# Improving a minibinder against a GAF domain, one round at a time

The target is a GAF domain-containing protein from Rhizobium; the sequence shown may be only one domain of it. GAF domains are a widespread family, many of which bind small molecules.

Target sequence: MSHHLRDDQYQRLVAFQEQASRLADTEALMVLAENAFQDEFGHKLFTLLKVDRAVGVMRRIYSTDLNYSPLGGTKPLADDEWSKRVGTGRHFLGRDGADMERYFVDHKTLINMGLESVLNTAVIWRNEIIGWINLLDAAEHYTVEMCDLAGLYSQCLAPAFLDE

The site combines a helix, running from E27 to D39, with a neighboring strand and loops that include Y62 and the stretch from T64 to N67. V31, L32 and L66 offer greasy surface, while E27, E34, D39 and D65 carry negative charge. The binder is an 82-residue minibinder that meets this site mainly through its first and third helices.

Starting design: SDAKIKRLRNAQYAYYTAYFDEKGPKVPEEGRGKLEEIKRLIAEFKAVLAGDPTTPESIGKANKIAAKIRDLQSELMKDLPN

Backbone model:
């Protein structure tokens, strides 16, 4: 399916990229991204996970809910249904509660929080995924049409994942 | 870690203040009530940071304030000029 950016989407992407590229402070960059992703895609939960291949985990470096999703929490890099669905791509789209149940161990908690759809988009650096931006919201909120633009937004976060 | 939480909350506070200092003068009269509520919420957010922002209670309070700011910001942005 062909997807074309509207002029307003293009202008917001350019503005985000300009702002993001000028920030030296990693926390400021992550906060800017949280708000830019809210404005463009919406989220009820927004998290950033850095890939740590030496340890074999994804490590949380940002969350909009620090009680549920504390900083420093880890998830193993595993060959699970989620990773098989991503394959060699850079996005995961879960459309509803059934997808949450199939792909996420903590699906009961997520669904109870009203989180029944998810868009995960990767940051790719030198042909490796170095981090994941994770958006969660009500059922049917995220769509395939959002994926490419979310990927462009996510690339601006490379400095946050290369730092530390 | 508590230091990382504090840095993150300070960055959030700085973002909110800079954003609404820039956009506030551009808000039309119809949006001024939302802007004043946002300013009140930013002040409340700062007050949480002045205490111990790392306890579960303080984290929960700051999470809720930030969510309210995001919702009002989204509503207000529909009325803002480019």
């Amino acid at each position: 399916m062909s997807h074309h950016l509207r002029d307003d989407q293009y202008q917001r992407l350019v503005a985000f990229q300009e702002q993001a590229s000028r920030l030296a402070d990693t926390e400021a960059l992550m906060v800017l991204a949280e708000n830019a992703f809210q404005d463009e895609f919406g989220h009820k939960l927004f998290t950033l996970l850095k890939v740590d291949r030496a340890v074999g985990v994804m490590r949380r470096i940002y969350s909009t809910d620090l009680n549920y999703s504390p900083l420093g929490g880890t998830k193993p890099l595993a060959d699970d249904e989620w990773s098989k669905r991503v394959g060699t791509g850079r996005h995961f789209l879960g459309r509803d509660g059934a997808d949450m149940e199939r792909y996420f161990v903590d699906h009961k908690t997520l669904i109870n929080m009203g989180l029944e759809s998810v868009l995960n988009t990767a940051v790719i650096w030198r042909n490796e995924i170095i981090g994941w931006i994770n958006l969660l919201d009500a059922a049917e909120h995220y769509t395939v049409e959002m994926c490419d633009l979310a990927g462009l937004y996510s690339q601006c976060l490379a400095p946050a994942f290369l730092d530390e | 870690s508590d230091a990382k939480i504090k840095r993150l909350r300070n960055a959030q506070y700085a973002y909110y203040t800079a954003y609404f200092d820039e956009k506030g003068p551009k808000v039309p009269e119809e949006g001024r009530g939302k802007l004043e509520e946002i300013k009140r919420l930013i002040a409340e957010f700062k007050a949480v940071l002045a205490g111990d922002p790392t306890t579960p209670e303080s984290i929960g309070k700051a999470n809720k304030i930030a969510a309210k700011i995001r919702d009002l910001q989204s509503e207000l942005m529909k009325d803002l000029p480019n």

Every structure and every verdict on binding below was computed; none was measured. Each round tested replacements on the working design, meaning the best one so far.

## Round 1: L to F at position 8

This replacement on the binder's first helix was predicted to impair binding severely, so the starting design remained the working design. L8 had packed against target Y62 and L66. F8 kept both and added V31 and S63, while binder M77, on the third helix, lost its packing on D39. More contact did not mean a better prediction; the larger aromatic ring may simply have suited this spot poorly.

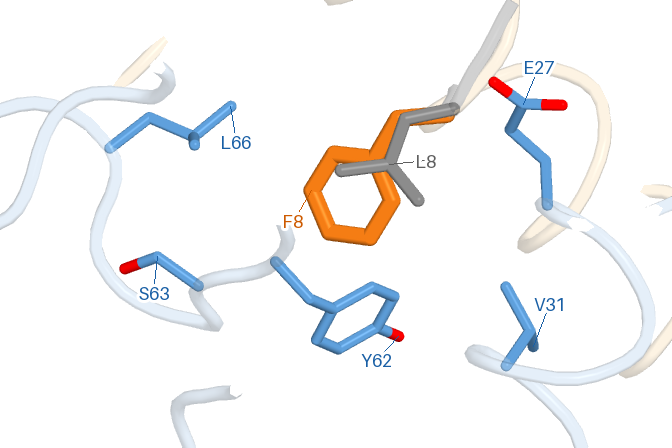
Close-up of L to F at position 8, with the old side chain in gray, the new one in orange and target residues, including V31, Y62 and L66, in blue. Here and below, any dashes link polar atoms that lie close in one sampled model; the text follows the consensus of the predictions, so the two can differ.

## Round 2: A to D at 11, I to V at 59, Q to G at 73

Together, these three were predicted to destabilize the complex strongly, and the working design stood. A11 had packed on target E27, I59 on L66 and N67, and Q73 had made only slight contact with N35 and D39. The model could not place the variant reliably, so no new contacts can be read. One plausible contributor is the negative charge of D11 near the equally negative E27, but the trio was not separated.

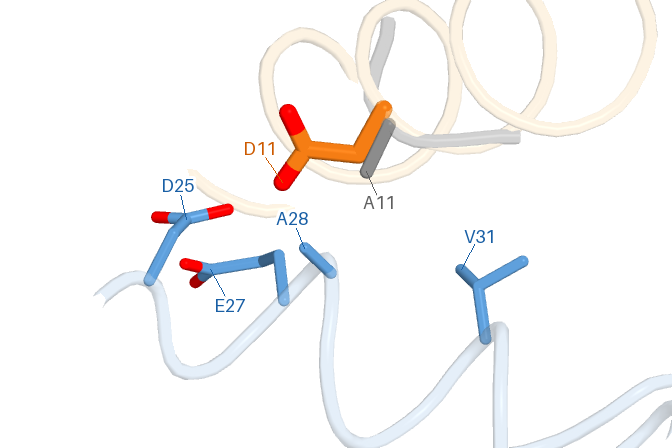
Close-up of A to D at position 11, laid onto the earlier design's pose, with target E27, A28 and V31 among the residues drawn.

## Round 3: I to T at 5, Y to F at 13, P to A at 56

Computed binding went down, and the set was not carried forward. On the first helix, I5 had packed on target L66; T5 only grazed L66 and L71. Position 13 had no steady target contact before or after, and the backbone at position 56 kept its hydrogen bond to N67. M77 also lost D39. The smaller, more polar T5 probably suited greasy L66 less well, though the edits came as a group.

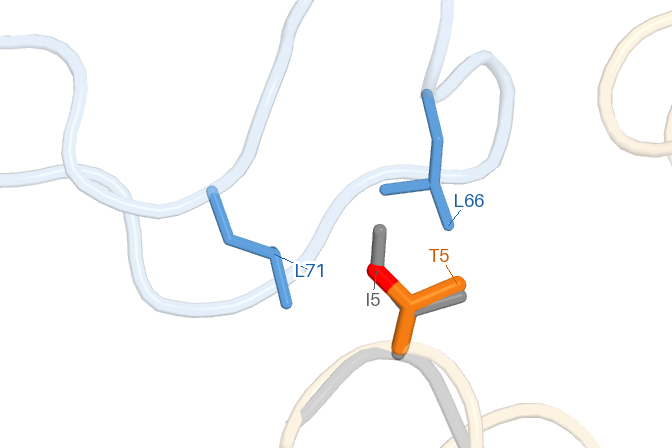
Close-up of I to T at position 5, with target L66 and L71.

## Round 4: Y to P at position 15

This single replacement was expected to hurt binding badly, leaving the working design unchanged. Y15, midway along the first helix, had packed on target V31, L32 and N35. With P15, no trustworthy arrangement emerged. Proline tends to disrupt helices, which is a likely reason.

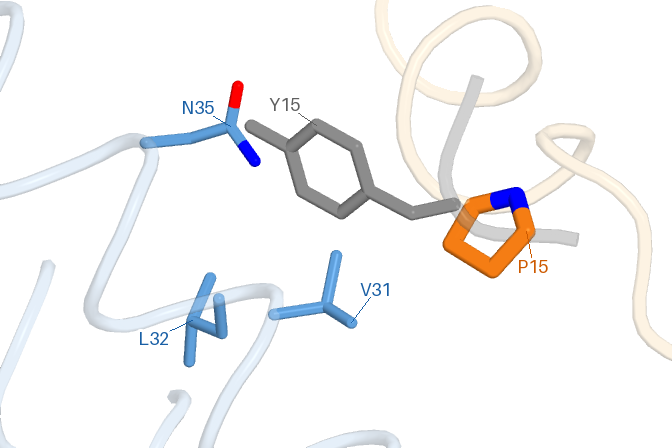
Close-up of Y to P at position 15, laid onto the earlier design's pose, with target V31, L32 and N35.

## Round 5: Y to R at 19, R to K at 40, D to K at 79

As a set, these were predicted to boost binding greatly, and all three entered the working design. Y19, late in the first helix, had lacked a steady target contact; R19 formed a salt bridge with D39, a natural pairing of opposite charges. Positions 40 and 79 touched nothing steadily before or after. On the third helix, R70 now packed on H43, and Q73 hydrogen-bonded to N35 and D39. The new salt bridge may have helped, but the three edits were never tested apart.

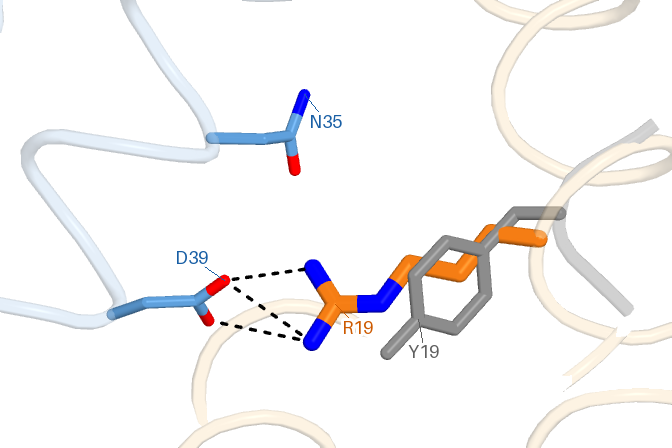
Close-up of Y to R at position 19, with target N35 and D39.

## Round 6: L to E at 8, Y to R at 16, R to N at 19

The combination was predicted to diminish binding sharply, and it was dropped. L8 had packed on target Y62 and L66, Y16 had lightly touched N35, and R19 had bridged to D39. The variant's placement was too uncertain to show what replaced them. Putting a charge where L8 met greasy surface, and removing the one at position 19, are both plausible problems, but neither was isolated.

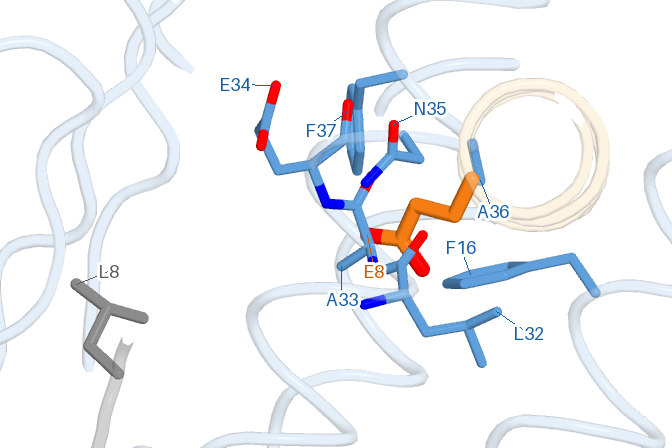
Close-up of L to E at position 8, laid onto the earlier design's pose, with target L32, N35 and A36 among the residues drawn.

## Round 7: N to Q at position 63

Computed binding barely moved, so the working design kept N63. That third-helix residue had hydrogen-bonded to target D65. Q63 kept this bond, packed on D65 and added a hydrogen bond to the backbone of L66, while L8 lost its packing on L66. The gains and the loss may have offset each other.

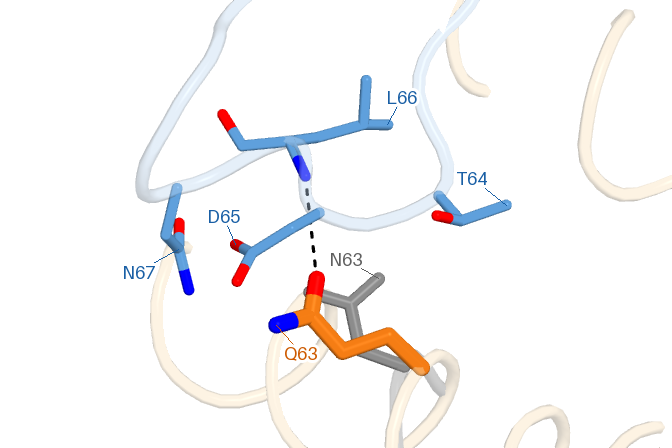
Close-up of N to Q at position 63, with target T64, D65, L66 and N67.

## Round 8: Y to M at position 15

This replacement was predicted to leave binding about where it was, and Y15 stayed. M15 still packed on target V31 and L32 but not N35. Elsewhere, Q12 gained a hydrogen bond to Y62, R70 packed on E34 and D71 bonded to Q38; Q73 lost its bonds to N35 and D39, and S74 its bond to Q38. Methionine is also largely nonpolar, which may be why it served as well here.

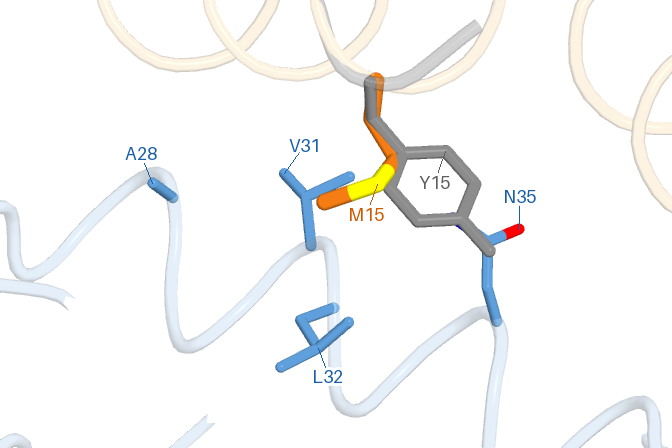
Close-up of Y to M at position 15, with target A28, V31, L32 and N35.

## Round 9: Y to D at position 15

Here the complex was predicted to be destabilized, and the working design held. D15 packed on target V31 and hydrogen-bonded to N35, but lost L32. Q12 no longer packed on V31, Q73 lost its bond to N35, and M77 lost D39. A small, charged side chain is probably a weak match for the greasy V31 and L32.

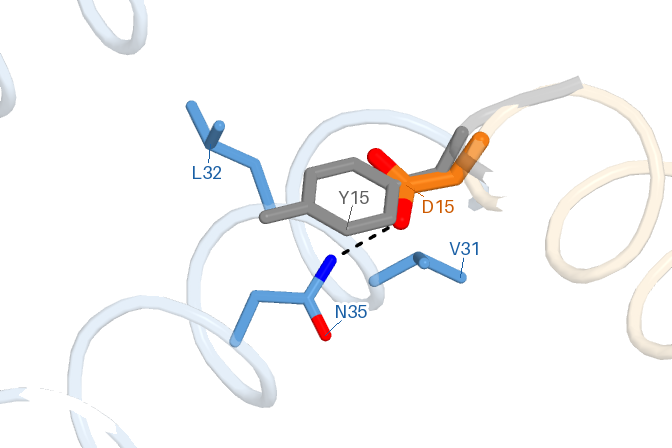
Close-up of Y to D at position 15, with target V31, L32 and N35.

## Round 10: R to H at 7, Y to Q at 16, I to E at 59

Binding was predicted to be heavily impaired, and none of the three was kept. R7 had packed on and salt-bridged target E27, Y16 had brushed N35, and I59 had packed on L66 and N67. The variant gave no dependable pose. A charged E59 beside L66 is one likely fault, but the group hides each share.

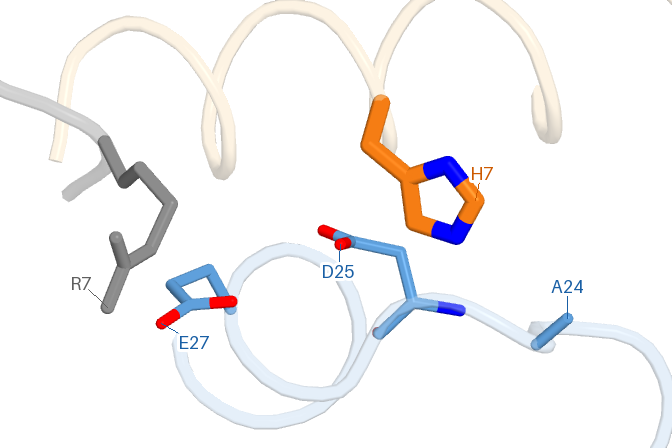
Close-up of R to H at position 7, laid onto the earlier design's pose, with target A24, D25 and E27.

## Round 11: R to H at 7, P to N at 56, R to F at 70

This trio was expected to hurt severely, and the working design did not change. R7 had bridged to target E27, the backbone of P56 had bonded to N67, and R70 had bridged to E34 while packing on Q38 and H43. Again the model gave no clear placement. Losing positive charge opposite E27 and E34 may have contributed.

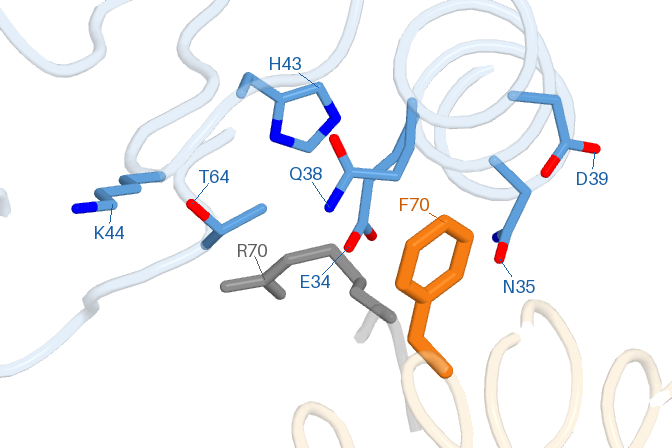
Close-up of R to F at position 70, with target E34, Q38 and H43 among the residues drawn.

## Round 12: Y to E at 15, R to H at 70, S to A at 74

Computed binding went down by a large margin, and the set was rejected. E15 kept only target V31. H70 hydrogen-bonded to E34 and N35 and packed on E34 and Q38, but the salt bridge was gone; A74 lost the bond S74 had made to Q38. R19 gained contact with N35, while R7 lost its packing on E27 and Q73 its bonds to N35 and D39. Charge at position 15, facing greasy residues, is a probable contributor.

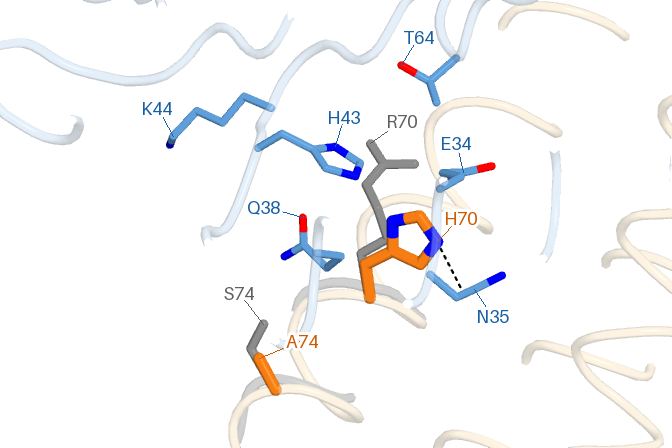
Close-up of R to H at position 70 and S to A at position 74, with target E34, N35, Q38 and H43 among the residues drawn.

## Round 13: F to L at position 20

This replacement was predicted to improve binding, and L20 joined the working design. Neither F20 nor L20, near the end of the first helix, steadily touched the target. Elsewhere, R70 packed on E34 and hydrogen-bonded to the backbone of H43, and D71 bonded to Q38; Q73 lost its bonds to N35 and D39, and S74 its bond to Q38. These mixed changes do not clearly explain the gain.

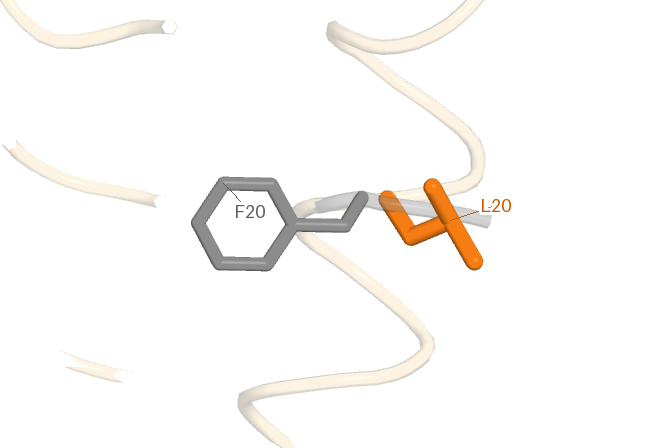
Close-up of F to L at position 20, where no target residue is close enough to be drawn.

## Round 14: R to Y at 19, I to Y at 59, D to Q at 71

The three were predicted to weaken binding greatly, so the working design was retained. Y19 lost the salt bridge to target D39, and Q71 lost the bond to Q38. Y59 still packed on L66 and N67. L8 came away from L66, N63 lost D65, and R70 lost the backbone of H43. The missing charge pair at D39 may be part of the cause, though no edit was tested alone.

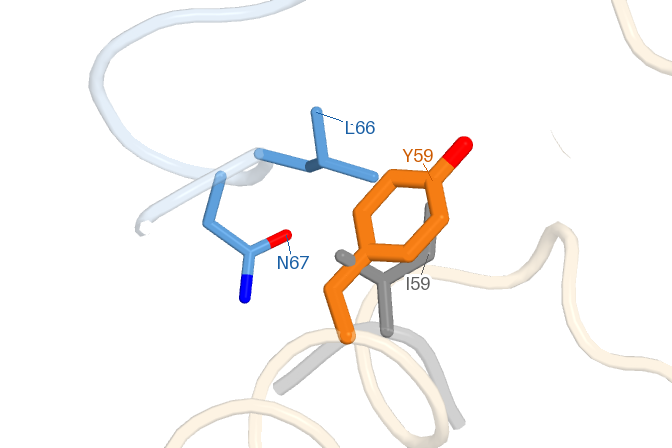
Close-up of I to Y at position 59, with target L66 and N67.

## Round 15: R to S at position 70

Predicted binding was essentially unchanged, and R70 stayed. It had bridged to target E34, packed on E34, Q38 and H43, and bonded to the backbone of H43. S70 made just one hydrogen bond, to N35. The contacts alone do not explain why so much could be lost at so little predicted cost.

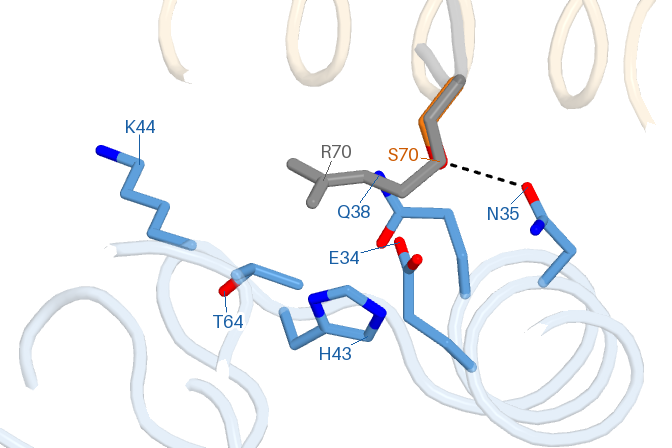
Close-up of R to S at position 70, with target E34, N35, Q38 and H43 among the residues drawn.

## The best design and what this target wants

The overall best was the working design from round 13, which carries R19, L20, K40 and K79. It was predicted to bind far better than the start.

Final design: SDAKIKRLRNAQYAYYTARLDEKGPKVPEEGRGKLEEIKKLIAEFKAVLAGDPTTPESIGKANKIAAKIRDLQSELMKKLPN

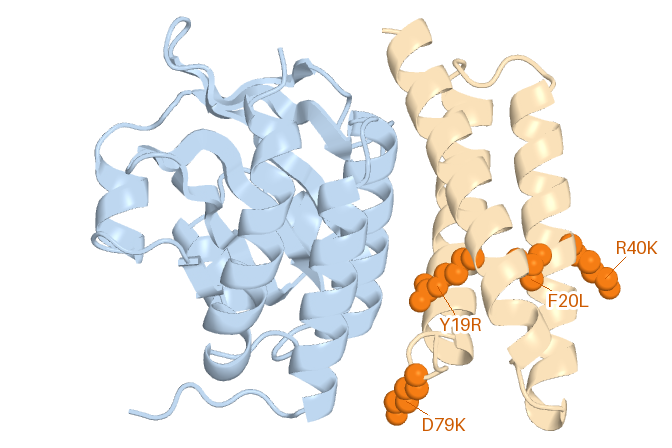
The whole final complex, with the target in pale blue, the binder in pale orange and the side chains that differ from the start as orange spheres.

The predictions favor a first helix that sets nonpolar side chains against the target's greasy patches. Position 8 appears to want leucine: phenylalanine alone did far worse. Position 15 favors a large, mostly nonpolar residue, with tyrosine and methionine about equal; aspartate and proline should be avoided, and glutamate did badly in company. Isoleucine at 5 and 59 looks worth keeping, though its replacements were tested only in groups.

Arginine suits positions 7 and 19, opposite acidic E27 and D39, but that evidence also comes from combined edits. At position 70, the salt bridge to E34 looks dispensable, since serine alone scored about the same. Position 63 accepts asparagine or glutamine, both able to hydrogen-bond to D65. Finally, leucine at position 20 is favored without touching the target, a reminder that contacts do not tell the whole story.